# Fitting an antibody to a RelE/ParE family toxin

How can one antibody surface cover a tryptophan, complement a patch of charged side chains and satisfy the exposed backbone of a chain's tail? That is the chemical problem posed by this site on a type II toxin-antitoxin system RelE/ParE family toxin from Gammaproteobacteria. All structures and binding outcomes here are computational predictions, and none has been measured.

Target sequence: MASSYTLKVAPAAVWSLQDAESYKSHYIGIAQAATWSESLFLSSIQAISQDPARYRHNAILSDKGIALRERLSIEDDFRCLYDVDEEHRIIEILLFVSMKQDLEKMLYRYHVLS

Starting antibody variable domains: VH: EVQLVQSGAEVKKPGSSVKVSCKASGYTFTNYRMSWVRQAPGQGLEWMGEILTRSGSTYYAQKFQGRVTITADESTSTAYMELSSLRSEDTAVYYCARVNFKKGFAMDYWGQGTLVTVSS VL: NFMLTQPHSVSESPGKTVTISCTRSSGSIDLFFVQWYQQRPGSAPTTVIYRDDQRESGVPDRFSGSIDSSSNSASLTISGLKTEDEADYYCQSLGVDPLIIVFGGGTKLTVL

This is the structural model for those sequences.
């Protein structure tokens, strides 16, 4: 009977989300962009913390031998990439990516691969 | 073997600039971020900023915003930190450090340090 | 923003155990990995502990890291103290708003 997971947030997740907020602010203003990014962050970590096994491994990354899980927010058009270290019972939130962006390029851009 | 080799010690006058280099070897330069950390004599470690070596994007500590410029040259596997408008309180040892995502973004290899002395 | 507070100095006899604390002033210590660095006089820092409690290659297993959520702190524990453990020790974590990397103030360990 394994204990609950510890959730960790990577710098890449913070930086990618802040970059997304900055982009959004040009369209919806600074205050609304901050509210949007906070909501996306909190809903993502809440959902993943409750059941880290619920969300699938990304199929495109899996075809390339990269085992990262993703939670999709259809409303926000974003994915939250994360990994589960079962040995240490750690959930690591790695990156926030628009569903319109090339996922592999974003992982390399934020130095989350290799 | 991973190595980060920094440029030599410098003595500077107030108001001038210094540019410290950090040459990386033993790994693929663009796969890791590079941070810059300084340490004033008898004091602790202070993070200055960091570069995403693949894209060239930078993040700076607020204290240094406007005075620090961090760059990288992929062709020579070298990162640079330039600090302008030097003051006596900028006297410190300046370190580059490689950031490893698999180690929770820990700084897993450090340069030997570059002493910058600012005196009139 | 936040601070990581460490005791200024700690000391203990060879063979004994010491614990160096690292207390986060705001935000949760649990949310971001804590790293620990060792710095001997005249040398660059080296990694001791990463990802809260994992030892860097070549670090003896008498070094261990831990997190105490209730006190919002991290600890570095060194058992079987040796004179070569005498150094400065720094914890490090991540801050947000703004995004920043923060070191603790450092702890001078003396082995008497």
């Amino acid at each position: 009977m394994a204990s609950s997971y510890t959730l960790k947030v990577a710098p890449a997740a913070v930086w990618s989300l802040q970059d997304a907020e900055s982009y959004k602010s040009h369209y919806i203003g600074i205050a609304q962009a901050a509210t949007w990014s906070e909501s996306l962050f909190l809903s993502s970590i809440q959902a993943i913390s409750q059941d880290p096994a619920r969300y699938r491994h990304n199929a495109i990354l899996s075809d390339k031998g990269i085992a990262l899980r993703e939670r999709l927010s259809i409303e926000d058009d974003f994915r939250c990439l994360y990994d589960v270290d079962e040995e240490h019972r750690i959930i690591e939130i790695l990156l926030f990516v628009s569903m319109k962006q090339d996922l592999e390029k974003m992982l390399y851009r934020y130095h989350v691969l290799s | 073997e991973v190595q980060l080799v920094q440029s030599g010690a410098e003595v500077k006058k107030p108001g001038s600039s210094v540019k410290v280099s950090c040459k990386a070897s033993g790994y693929t330069f663009t796969n890791y971020r590079m941070s810059w950390v300084r340490q004033a004599p008898g004091q602790g470690l202070e993070w200055m900023g960091e570069i995403l070596t693949r894209s060239g994007s930078t993040y700076y500590a607020q204290k240094f915003q406007g005075r620090v410029t961090i760059t990288a040259d992929e062709s020579t596997s070298t990162a640079y930190m330039e600090l302008s408008s030097l003051r006596s309180e900028d006297t410190a040892v300046y370190y580059c450090a490689r950031v490893n995502f698999k180690k929770g973004f820990a700084m897993d290899y450090w340069g030997q340090g570059t002493l910058v002395t600012v005196s009139s | 923003n936040f601070m990581l507070t460490q005791p200024h100095s700690v000391s203990e006899s060879p063979g004994k155990t010491v614990t160096i604390s690292c207390t986060r002033s705001s935000g949760s210590i649990d949310l971001f990995f804590v790293q620990w660095y060792q710095q001997r006089p005249g040398s660059a820092p080296t990694t001791v502990i990463y990802r809260d409690d994992q030892r860097e290659s070549g670090v003896p297993d008498r070094f261990s890291g831990s997190i105490d959520s209730s006190s919002n702190s991290a600890s570095l524990t060194i058992s079987g103290l040796k004179t070569e453990d005498e150094a400065d020790y720094y914890c490090q974590s991540l801050g947000v708003d703004p995004l920043i990397i923060v070191f603790g103030g450092g702890t001078k360990l003396t082995v008497l």

Residues are numbered sequentially along each chain, without an antibody numbering scheme. In the starting model, the light chain meets the target's strands around Lys8, Val9, Asp85 and Glu92. Both chains touch the helix bearing target Pro11 and Trp15, and the heavy chain also holds the target's tail around His111. Each trial makes a mutation in the incumbent, the best design so far, and is judged against it.

## Heavy-chain loops along the helix

The first trial is heavy F105H, in CDR-H3, where Phe105 rests against target Ala10 and Pro11. The calculation strongly favors this mutation, and it becomes part of the incumbent.

Heavy His105 keeps those contacts and adds a hydrogen bond to target Glu92. Elsewhere, heavy Leu52 reaches target Trp15 and heavy Arg54 engages more of the tail, although heavy Tyr32 loses its backbone hydrogen bond to target His111. Histidine probably suits this spot because it remains a flat ring while offering a polar nitrogen to the nearby carboxylate.

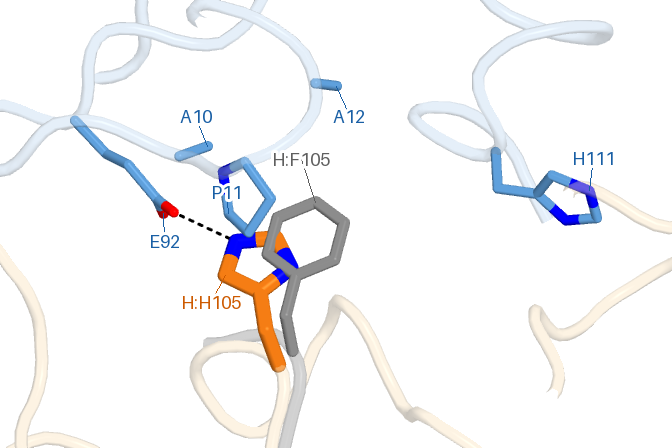
Heavy F105H is shown with the old side chain in gray, the new one in orange, and target residues including Ala10, Pro11 and Glu92 in blue. The close-ups each come from a single predicted structure, whose polar contacts are dashed; the text follows the consensus of the predictions, so the two can differ.

Heavy Y59W changes a CDR-H2 tyrosine that lies against target Trp15 and hydrogen-bonds to target Asp19. It is disfavored by the calculation, so the tyrosine stays.

The new tryptophan still touches target Trp15, and heavy Asn31 picks up a contact with target Ser114, but the bond to Asp19 is gone. A larger ring apparently does not make up for a well-placed hydroxyl.

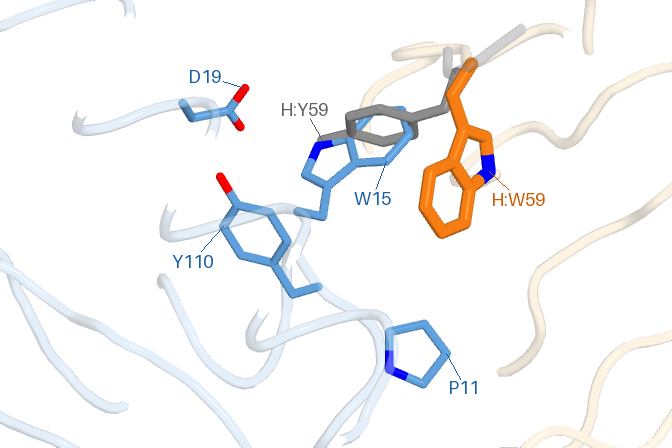
Heavy Y59W appears beside target Pro11, Trp15, Asp19 and Tyr110.

## Light-chain loops on the strands

In CDR-L1, light D30P replaces an aspartate whose backbone hydrogen-bonds to target Lys8. The calculation disfavors the proline, and the incumbent stands.

The backbone bond survives, so the contacts do not explain the result. Proline restricts backbone angles and may strain this loop, but that is conjecture.

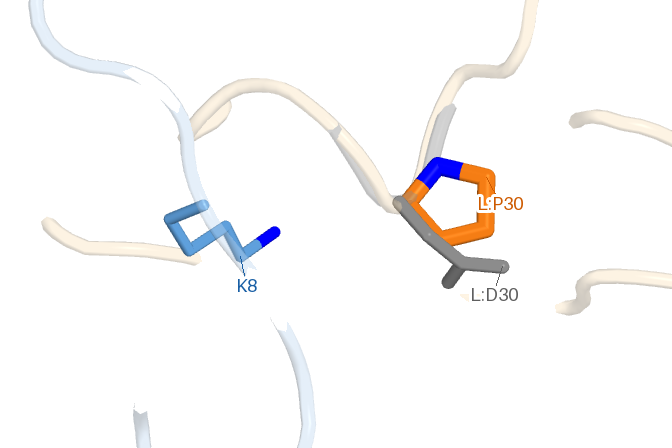
Light D30P is drawn with target Lys8.

Light F32L alters the same loop, where Phe32 touches target Val9 and bonds through its backbone to target Lys8. This mutation is strongly disfavored and is dropped.

Leucine keeps the Val9 contact but loses the bond to Lys8. Heavy His105 also loses target Ala10 and Glu92, while heavy Arg33 gains a bond to the backbone of target Tyr110 and heavy Phe101 reaches Ala10. The branched side chain may fit awkwardly enough to shift how the whole antibody sits.

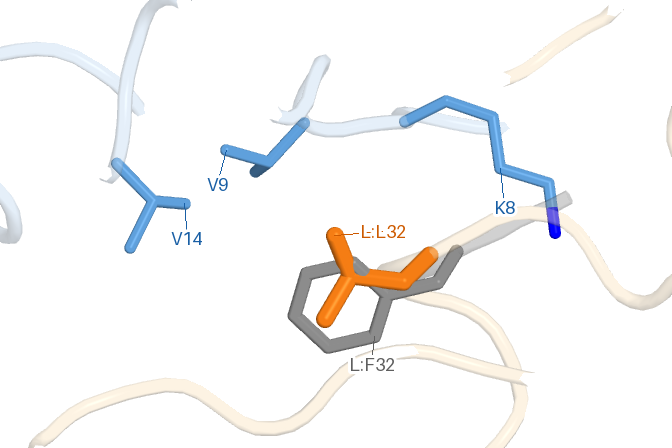
Light F32L is shown with target Lys8, Val9 and Val14.

Next comes light R51F in CDR-L2, where Arg51 forms salt bridges with target Asp85 and Glu92. The calculation disfavors it, leaving the arginine in place.

Phenylalanine finds no stable partner on the target. Light Phe33 also loses target Ile90, and heavy His105 loses target Ala10 and Glu92, though heavy Tyr59 settles against target Asp19. The likely cost is that an acidic patch is left facing a nonpolar ring in place of a positive charge.

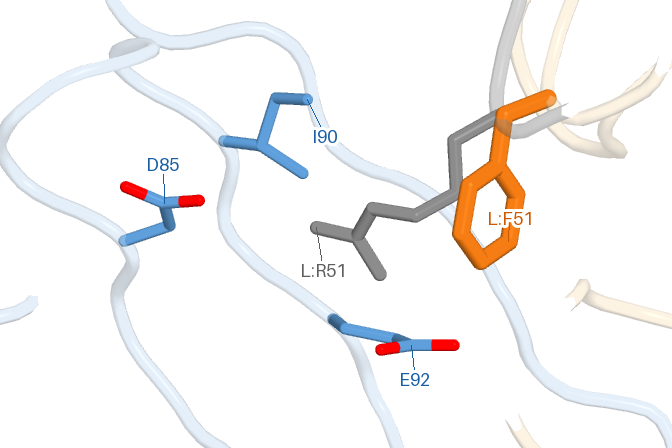
Light R51F appears with target Asp85, Ile90 and Glu92.

## CDR-H2 and CDR-L1

Heavy Y59D returns to the tyrosine that contacts target Trp15 and Asp19. Aspartate is strongly disfavored by the calculation and is not kept.

It only grazes Trp15 and makes no bond to Asp19. Heavy Leu52 also comes off Trp15, and heavy Thr53 and Arg54 lose their backbone bonds to target His111, while light Phe32 gains target Val14. Tryptophan at least preserved aromatic packing. Aspartate removes it and brings a negative charge near Asp19, which plausibly explains the larger penalty.

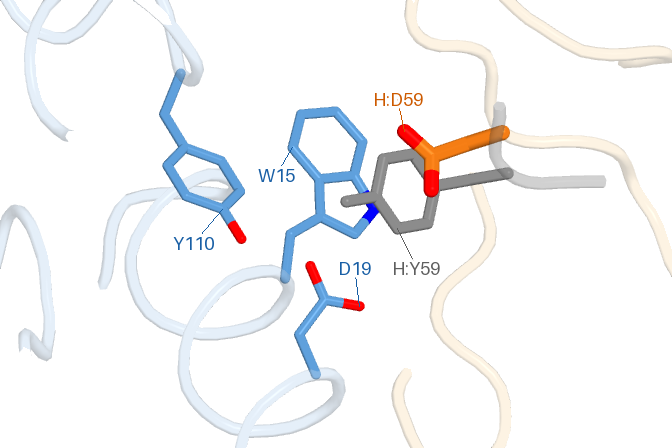
Heavy Y59D is drawn beside target Trp15, Asp19 and Tyr110.

Heavy R54T changes a CDR-H2 arginine that lies against target Tyr108 and His111, bonds to the backbone of target Tyr108 and Leu113, and uses its own backbone to bond to His111. The calculation disfavors threonine, so the incumbent is unchanged.

Heavy Thr54 touches target Tyr108, Arg109 and His111 and bonds to the backbone of Arg109, and heavy Arg33 and Lys102 gain contacts near the target's end. However, heavy His105 loses target Ala10 and Glu92, and light Arg51 loses target Asp85. The new contacts seem not to repay the loss of arginine's reach and these distant interactions.

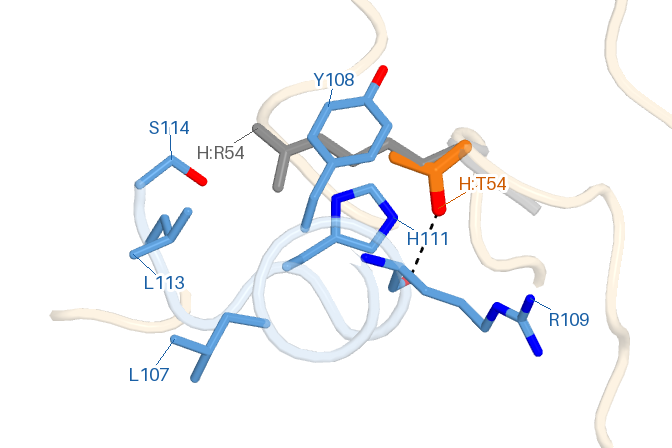
Heavy R54T is shown with target residues including Tyr108, Arg109, His111 and Leu113.

Light D30S revisits the aspartate whose backbone bonds to target Lys8. The calculation is essentially indifferent, and Asp30 is retained.

Serine makes the same bond. Together with the proline trial, this suggests that the negative charge is dispensable here and that backbone freedom matters more.

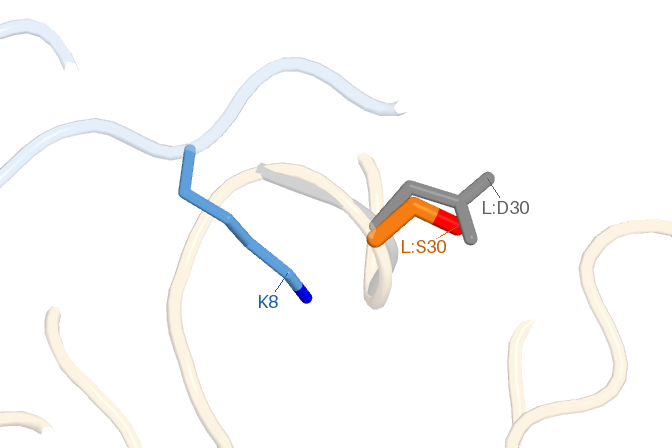
Light D30S appears next to target Lys8.

Back in CDR-H2, heavy T53P replaces a threonine whose backbone hydrogen-bonds to target His111. It comes out about level with the incumbent and is not adopted.

Proline rests against His111 without the hydrogen bond, so packing may offset the lost polar contact. Unlike light position 30, this position appears to tolerate a rigid residue.

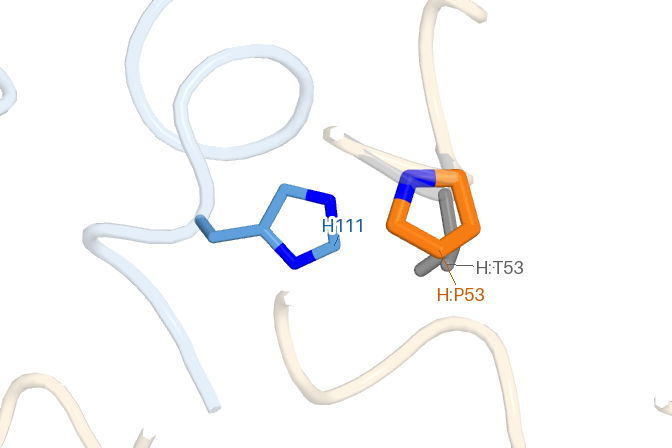
Heavy T53P is drawn with target His111.

Heavy T53S removes a methyl group from that same threonine, with its backbone bond to target His111. The mutation is neither favored nor disfavored, and threonine stays.

Serine preserves the bond, which suggests that the methyl group contributes little.

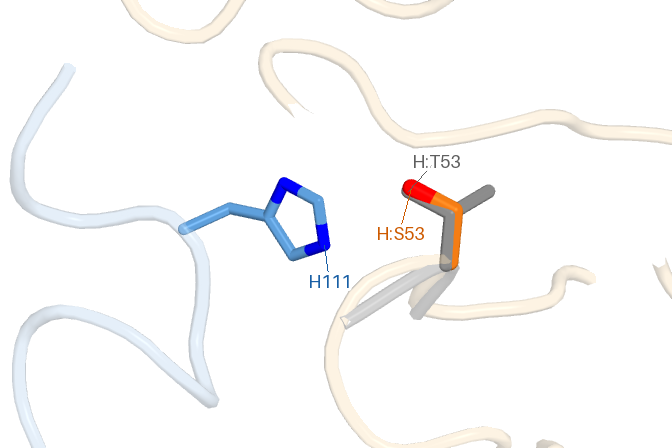
Heavy T53S is shown beside target His111.

## Loops facing the tail, helix and strand

Heavy F101S changes a CDR-H3 phenylalanine that lies across target Val112, Leu113 and Ser114. The calculation favors serine, which joins heavy His105 in the new incumbent.

Heavy Ser101 hydrogen-bonds to the backbone of target His111, touches Ser114 and pairs with it backbone to backbone. Heavy Asn31 gains backbone bonds to His111 and Ser114, and heavy Tyr32 regains its bond to His111, while heavy Arg54 gives up its bonds to target Tyr108 and Leu113. A small polar residue probably lets the tail settle where its hydrogen-bonding groups find partners.

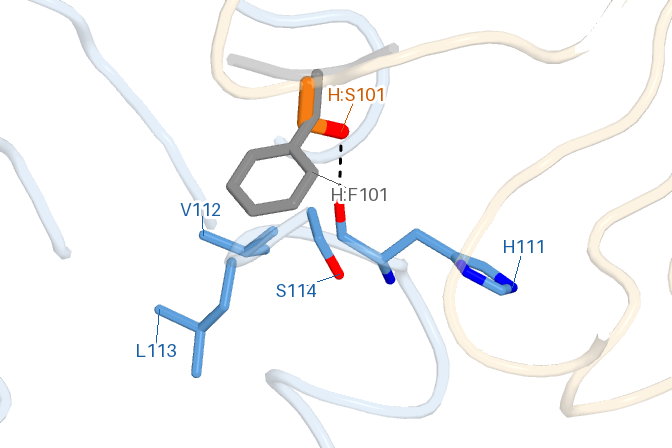
Heavy F101S appears with target His111, Val112, Leu113 and Ser114.

In CDR-H1, heavy R33A replaces an arginine that contacts target Trp15 and His111. Alanine is favored by the calculation and is carried forward.

Heavy Ala33 only brushes His111, but heavy Trp47 in the framework now reaches Trp15, and heavy Tyr59 packs against target Asp19. Heavy Asn31 trades its bond to target Ser114 for packing, and heavy Tyr32 loses its hold on the tail. The benefit seems indirect: removing a long, charged side chain may relieve crowding and let neighbors close around Trp15.

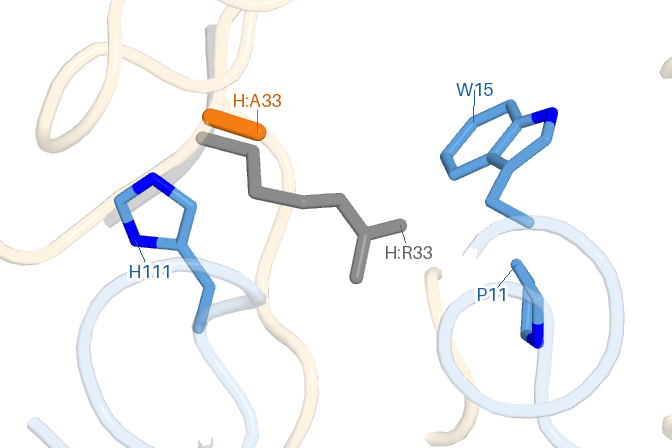
Heavy R33A is drawn with target Pro11, Trp15 and His111.

Heavy K102H alters a CDR-H3 lysine in faint contact with target Val112 and Ser114. The calculation shows no clear preference, so lysine remains.

Histidine lies against Val112 and bonds to its backbone. These contacts bring no evident gain, perhaps because they merely replace interactions with water.

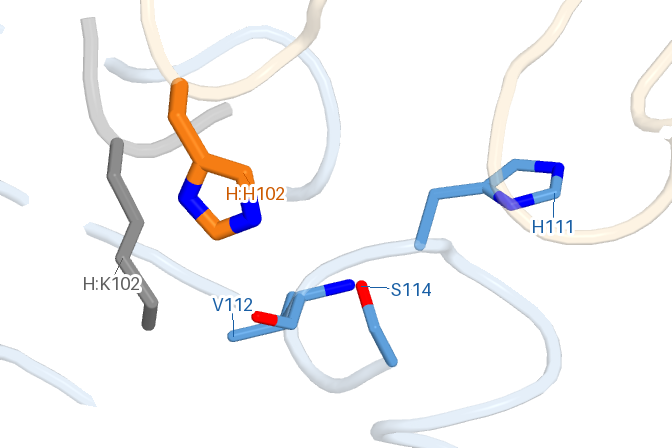
Heavy K102H is shown near target His111, Val112 and Ser114.

Light F32G removes the CDR-L1 ring that touches target Val9 in this incumbent. The outcome is about even, and phenylalanine is kept.

Glycine gives up Val9 but bonds through its backbone to target Lys8, and light Asp30 gains a contact with target Thr6. Loss of the ring alone is therefore unlikely to explain the leucine result. Glycine may allow an adjustment that leucine obstructs, although the two were tried on different incumbents.

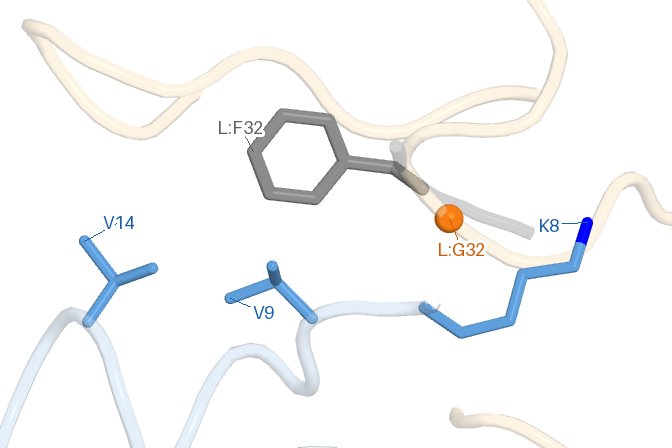
Light F32G appears beside target Lys8, Val9 and Val14.

## The whole interface

The best design carries heavy F105H, F101S and R33A with an unchanged light chain. The calculation strongly favors it over the start, and its interface is predicted with confidence.

Final sequences: VH: EVQLVQSGAEVKKPGSSVKVSCKASGYTFTNYAMSWVRQAPGQGLEWMGEILTRSGSTYYAQKFQGRVTITADESTSTAYMELSSLRSEDTAVYYCARVNSKKGHAMDYWGQGTLVTVSS VL: NFMLTQPHSVSESPGKTVTISCTRSSGSIDLFFVQWYQQRPGSAPTTVIYRDDQRESGVPDRFSGSIDSSSNSASLTISGLKTEDEADYYCQSLGVDPLIIVFGGGTKLTVL

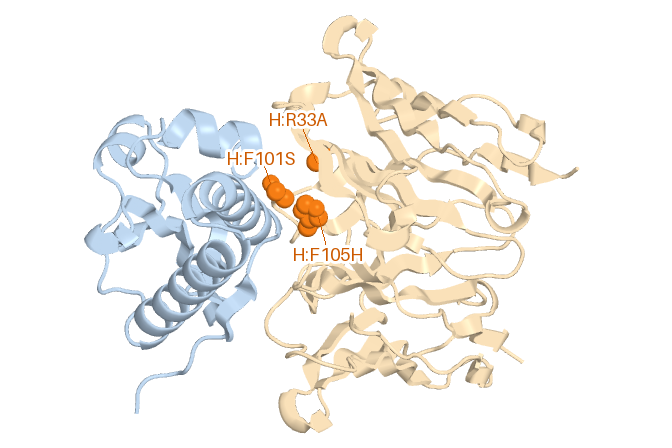
The final complex is shown with the target in pale blue, the antibody in pale orange, and side chains that differ from the start as orange spheres.

Along the helix, the predictions favor histidine at heavy position 105. It touches target Pro11 and Trp15 in the final model, where its earlier bond to target Glu92 is not seen, so that bond may be only part of its value. They also favor tyrosine at heavy 59, serving both target Trp15 and Asp19, and a small residue at heavy 33, with heavy Trp47, Glu50 and Leu52 and light Leu99 gathered around Trp15.

At the tail, the predictions favor a small polar side chain at heavy 101 and arginine over threonine at heavy 54, with the heavy loops offering backbone bonds to target His111. On the strands, the favored design matches charges, pairing light Arg51 with target Glu92 and light Asp52 with target Lys8, while light Leu31 and Phe33 supply packing. Of these light residues, only Arg51 was varied.

The substitutions to avoid, by these predictions, are aspartate or tryptophan at heavy 59, a nonpolar ring at light 51, proline at light 30 and leucine at light 32. Heavy 53 and 102 tolerate the changes tried. Overall, the calculation favors a binder that surrounds the target's tryptophan, complements its charged strands and leaves its tail room to form hydrogen bonds.